Target: Cx9C motif-containing protein 4

Target sequence: MSQKDPCQKQACEIQKCLQANNYVESKCAAVLQEMRKCCARYPKGRSICCSGFEREEREREKLKTTSDRIPPPPQ

Starting minibinder sequence: PQARALLALAESQIEMMLQAESRDQLIEYIEQGREYLQSLQTMIRMYEADPGASPEDLRRLREMHARLDRVFMAKVREVRSQ

Structure prediction before any mutation:
Amino acid sequence: MSQKDPCQKQACEIQKCLQANNYVESKCAAVLQEMRKCCARYPKGRSICCSGFEREEREREKLKTTSDRIPPPPQ
Amino acid sequence: PQARALLALAESQIEMMLQAESRDQLIEYIEQGREYLQSLQTMIRMYEADPGASPEDLRRLREMHARLDRVFMAKVREVRSQ
């Protein structure tokens, strides 16, 4: 197995844990925390495995800010 | 929240498959992609069977499954054309 991504092992562990626990995320908190720690070491797209987690974090932050759905003006 | 980790993993897997640099790496990522497709299908079925499940999460799961399936099938065809 080629280990080009620094956080790929953590991603694999999350997948295994979810499969074993019927996708109940609370039962996988430890491996999810290890992924968060790995992604903190490799910010700004330095780990492709972290890109989905970074996107989910941005979506959570958008829910905390004003969620104003102003469509672009018609032309 | 129960779909967030799988959705994040699947999105990252799509990016890895698109950035594969060798045939050996692409084959490895195809095998991993199949696992994620099965996981997405399982969770979709769980959500469809649960009347209390989030409709938004179900929509996101279905969209991610479709996106990953398209990339997976394209990459399988690429490998087979060799």

All structures and changes in binding described here were predicted by computation, and none was measured.

## Variant 1: A8M

Binder Ala8, in helix 1, rested against target Gly52 and Phe53. The A8M replacement came out level with the starting design in the prediction and was not kept. Methionine retained these contacts and reached target Glu56, while binder Glu15 lost its hydrogen bond to target Ser51. The site appeared to have room for a longer side chain without rewarding it.

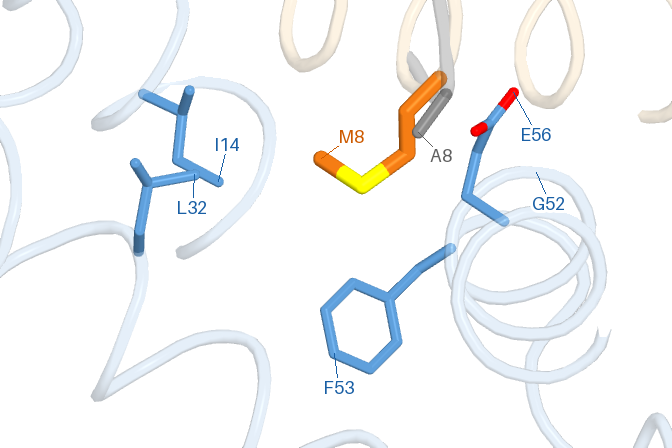
A8M near target Gly52, Phe53 and Glu56, with the old side chain gray, the new one orange and target residues blue. These views use one predicted model apiece and draw its polar contacts as dashes; the discussion ignores those that don't recur across predictions.

## Variant 2: A5K

In helix 1, binder Ala5 lay against target Glu25 and hydrogen-bonded to it through the backbone. A5K was predicted to be tolerated, without benefit, so the starting design remained the running best. Lysine added contacts with target Leu32 and Phe53 and a salt bridge to Glu57, but approached the target's positive Arg60. That repulsion, along with loss of the backbone bond from binder Arg4 to target Glu25, may have offset the gains.

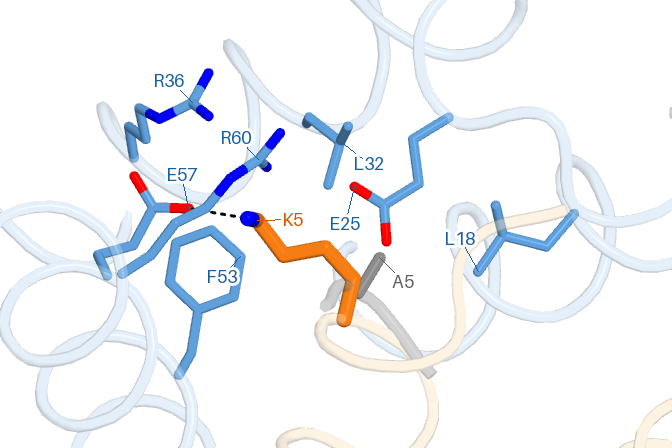
A5K among target Glu25, Leu32, Phe53, Glu57 and Arg60.

## Variant 3: Y29N

Binder Tyr29, in helix 2, only grazed target Gln8. Y29N was about equal to the running best by the score and was set aside. Asparagine made no lasting target contact, suggesting that the ring had contributed little.

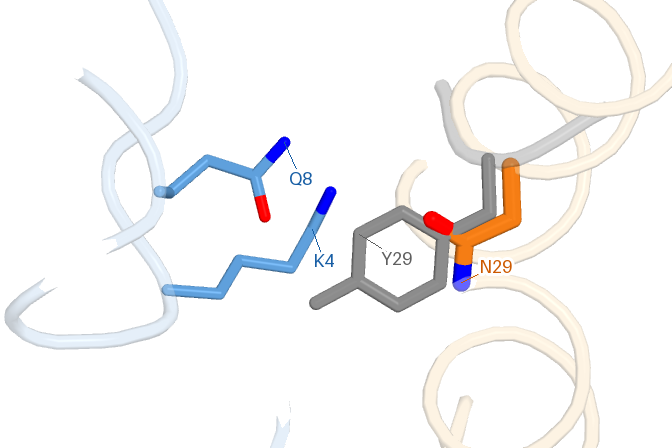
Y29N with target Lys4 and Gln8.

## Variant 4: E21Q

E21Q neutralized a binder loop glutamate that formed a salt bridge with target Lys4. The prediction hardly moved, and Glu21 stayed. Glutamine had no stable partner on the target, so the bridge was probably worth little, as is common for charge pairs exposed to water.

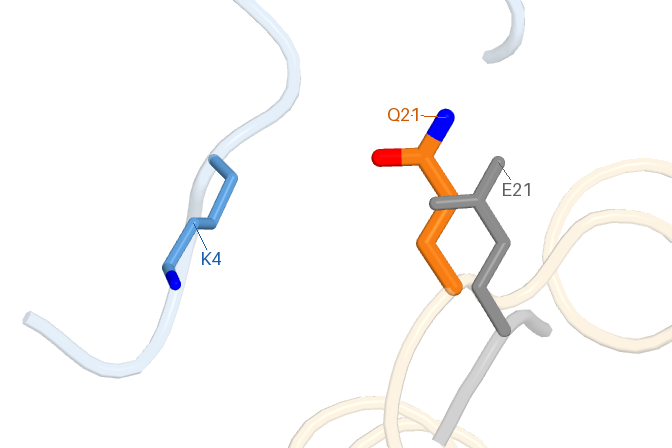
E21Q beside target Lys4.

## Variant 5: R60F

Binder Arg60, in helix 3, had only marginal contact with target Glu56. R60F came out neither ahead nor behind in the prediction and was dropped. Phenylalanine did not engage the target, apparently finding no surface against which to bury its ring.

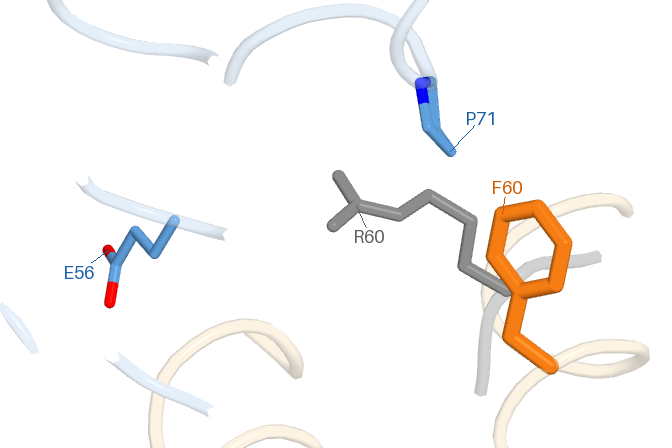
R60F with target Glu56 and Pro71.

## Variant 6: Q32T

Q32T shortened a binder side chain in helix 2 that brushed target Gln8. By the score it made no real difference, and Gln32 was retained. Threonine formed no persistent target contact, but there had been little to lose.

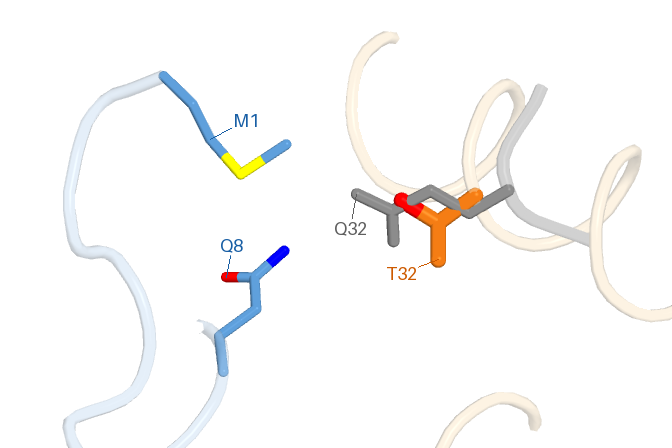
Q32T with target Met1 and Gln8.

## Variant 7: E11D

Binder Glu11, in helix 1, lay against target Gly52 and Arg55 and formed a salt bridge with the latter. E11D came out ahead in the prediction and became the running best. Aspartate kept the bridge and the Gly52 contact but no longer lay along the arginine. Being shorter, it may have paired the charges with less loss of flexibility.

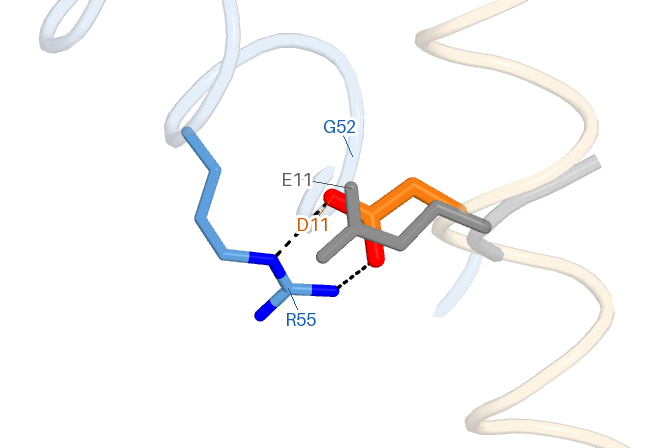
E11D beside target Gly52 and Arg55.

## Variant 8: S12V

Binder Ser12, in helix 1, sat against target Cys49 and hydrogen-bonded to the target backbone at Ile48, Cys49 and Gly52. S12V was predicted to be severely damaging and was rejected. Valine touched target Ile48 and Cys49 without those bonds, and binder Met16 and Gln19 lost their contacts with the same stretch. A branched side chain lacking a hydroxyl probably crowded the site and left backbone groups unpaired.

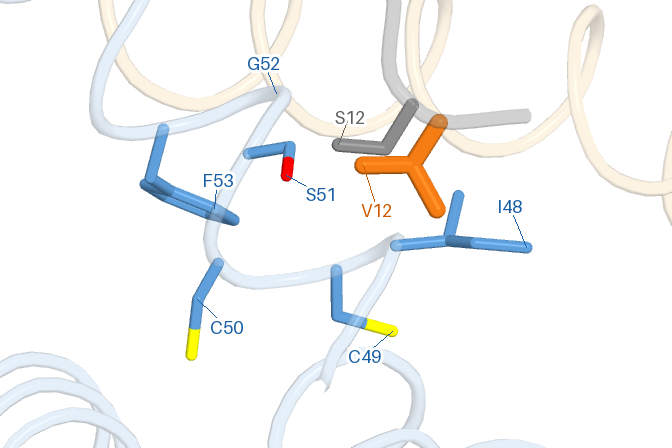
S12V with the target segment from Ile48 to Phe53.

## Variant 9: P1S

At the binder's N-terminus, Pro1 skimmed target Asn22 and Tyr23. P1S was superior by the score, making E11D+P1S the running best. Serine only grazed target Glu25. Elsewhere, binder Thr42 gained contact with target Tyr23, while binder Gln2 lost its backbone bond to that residue. The terminus may have settled differently, but the contacts did not clearly explain the gain.

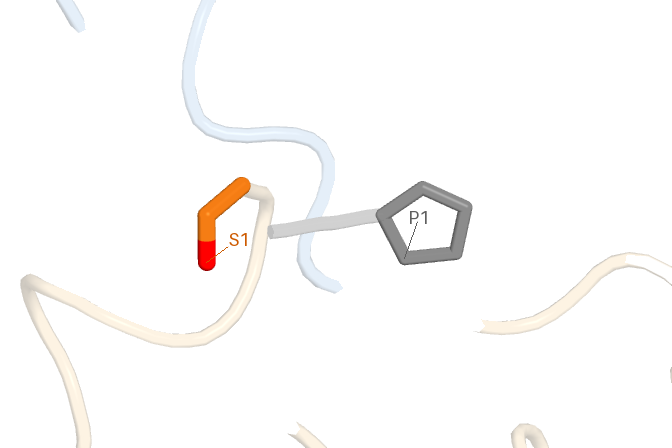
P1S with the old binder laid onto the new pose and no target residue close enough to draw.

## Variant 10: A5K

A5K was tried again, now on E11D+P1S, where binder Ala5 still touched target Glu25 and bonded to it through the backbone. The variant came out far behind in the prediction and was discarded. Lysine again bridged to target Glu57 near target Arg60, but now the backbone bonds to Glu25 were lost from both binder positions 4 and 5. Position 5 had kept its bond in the earlier attempt, which may explain the different outcomes.

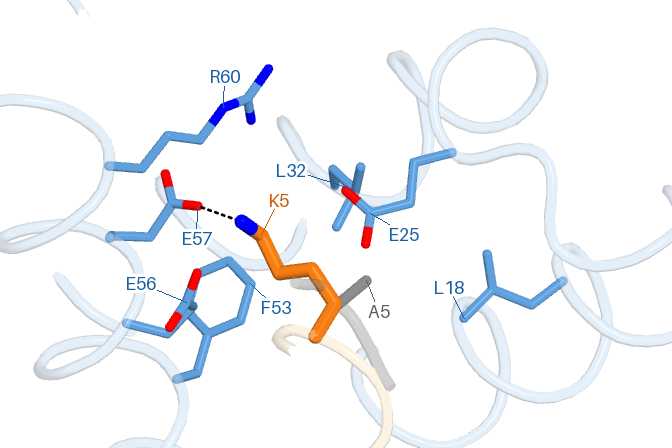
A5K with target Glu25, Phe53, Glu56, Glu57 and Arg60.

## Variant 11: S12L

S12L replaced the binder serine in helix 1 that, in the running best, hydrogen-bonded to the backbone of target Cys49 and Gly52. It was far inferior by the score and was not kept. The binder could not be placed reliably, leaving its new contacts unknown. As with valine, extra bulk and the missing hydroxyl were the likely causes.

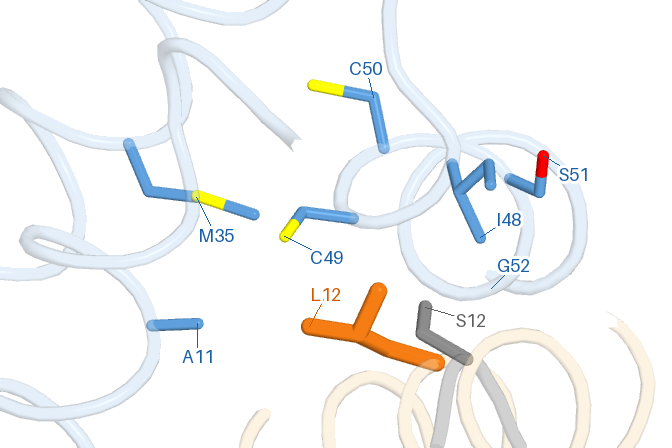
S12L near target Ile48, Cys49 and Gly52.

## Variant 12: D24E

Binder Asp24, in helix 2, had no consistent contact with the target. D24E was predicted to be neutral, and the running best stood. Glutamate found no partner either, so the extra length presumably changed little at the interface.

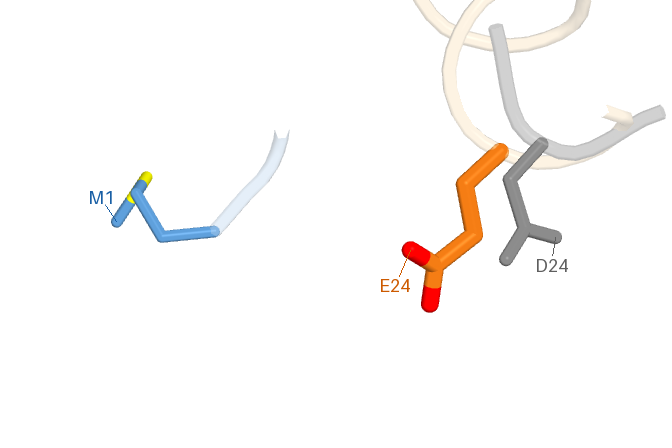
D24E with target Met1.

## Variant 13: S39I

Binder Ser39, in helix 2, hydrogen-bonded to target Gln15, Gln19 and Tyr23 and rested against the tyrosine. S39I came out behind in the prediction and was dropped. Isoleucine touched target Gln15 and Tyr23, but its side chain could form no hydrogen bonds. Nonpolar contact seemed a poor substitute in this polar cluster.

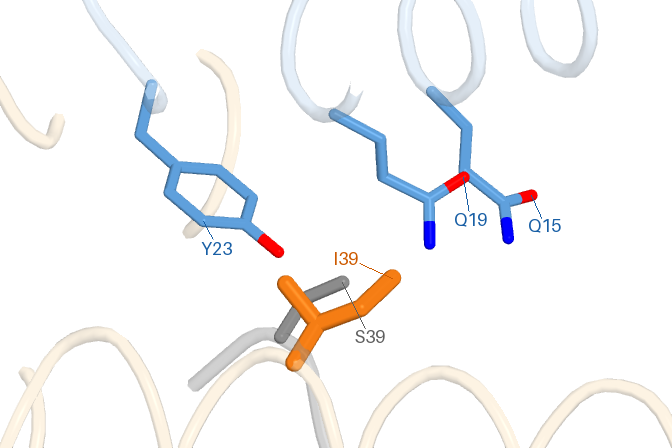
S39I among target Gln15, Gln19 and Tyr23.

## Variant 14: S39D

S39D put a carboxylate in place of the same binder hydroxyl, the partner of target Gln15, Gln19 and Tyr23. The replacement was predicted to be advantageous, and the running best became E11D+P1S+S39D. Aspartate preserved the hydrogen bonds and the tyrosine contact. With the partners unchanged, the gain may have come from a charged group accepting stronger bonds from the target's amides and phenol.

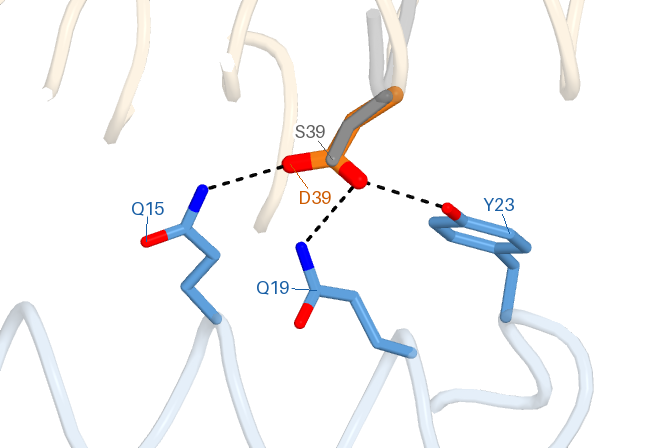
S39D among target Gln15, Gln19 and Tyr23.

## Variant 15: T42I

Binder Thr42, in helix 2, leaned on target Tyr23. T42I roughly matched the running best by the score and was not carried forward. Isoleucine held the same contact, suggesting that it did not depend on the threonine hydroxyl.

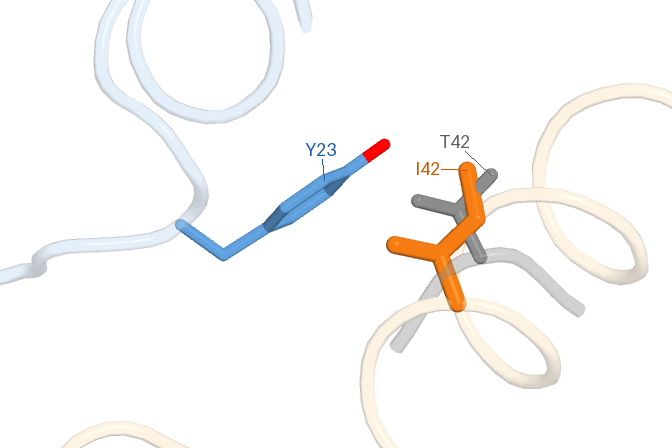
T42I beside target Tyr23.

## Variant 16: D39F

D39F exchanged the binder aspartate bonded to target Gln15, Gln19 and Tyr23 for an aromatic residue. In the prediction it fell far behind, and Asp39 stayed. Phenylalanine lay against the glutamines without hydrogen bonding, and both it and binder Thr42 lost contact with target Tyr23. Binder Leu9 also parted from target Gln15. The ring probably shared isoleucine's polar mismatch and disturbed its neighbors as well.

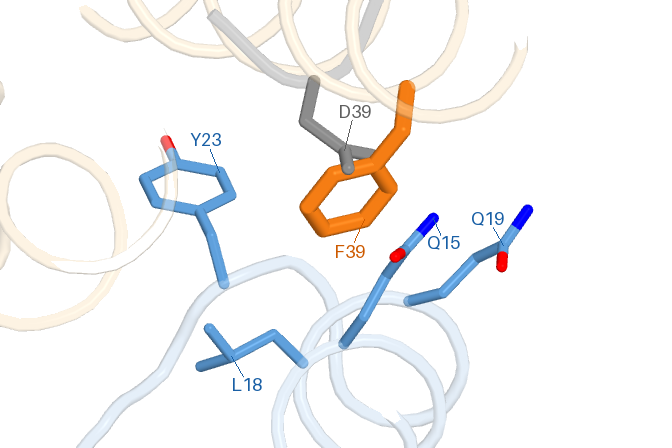
D39F with target Gln15, Leu18, Gln19 and Tyr23.

## Variant 17: R60P

In the running best, binder Arg60 in helix 3 formed a salt bridge with target Glu56. R60P was predicted to be tolerated but brought no gain and was not adopted. Proline made no lasting target contact, while binder Arg4 took up a bridge to Glu56, perhaps compensating. Proline usually strains a helix, so this result need not imply an equally stable fold.

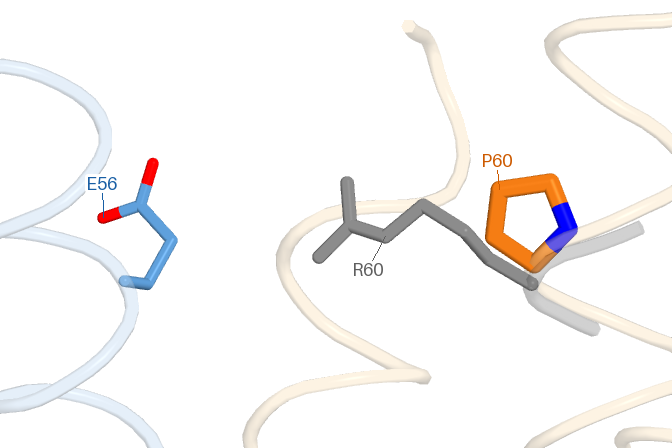
R60P with target Glu56.

## Overall best design

The best design carried P1S+E11D+S39D and came out far ahead of the start in the prediction, with a confidently modelled interface.

Final sequence: SQARALLALADSQIEMMLQAESRDQLIEYIEQGREYLQDLQTMIRMYEADPGASPEDLRRLREMHARLDRVFMAKVREVRSQ

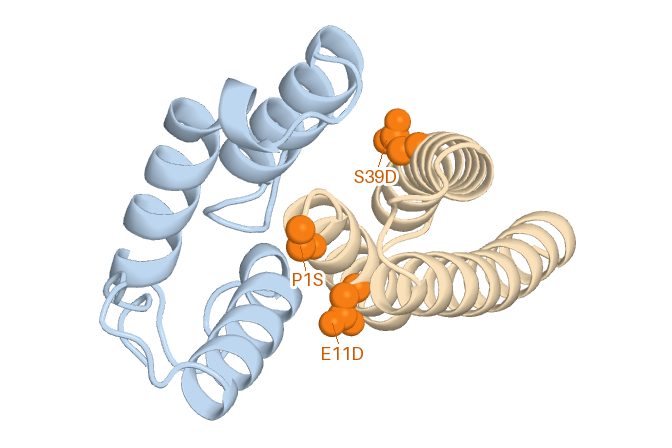
The final complex, with the target pale blue, the binder pale orange and the side chains changed by P1S+E11D+S39D as orange spheres.

## What the predictions favor

Binder helices 1 and 2 carried most of the modelled interface. On helix 1, the predictions favored a small hydrogen-bonding serine at position 12, against the backbone of target Cys49 and Gly52, and aspartate over glutamate at position 11, opposite target Arg55. Alanine was the safer choice at position 5, where the binder backbone met target Glu25. Binder Leu9 and Met16 supplied nonpolar contacts around target Phe53 and Ile48, respectively, though neither was varied.

On helix 2, the predictions favored a short polar side chain at position 39, with aspartate the best of those tried, facing target Gln15, Gln19 and Tyr23. Binder Thr42 and Met43 also lay against that tyrosine. At the binder's N-terminus, serine was preferred to proline for unclear reasons.

The predictions argued against larger nonpolar side chains at binder positions 12 and 39, and against lysine at position 5, which was neutral in one background and severely damaging in another. The replacements tried at positions 8, 21, 24, 29, 32, 42 and 60 made little difference to predicted binding.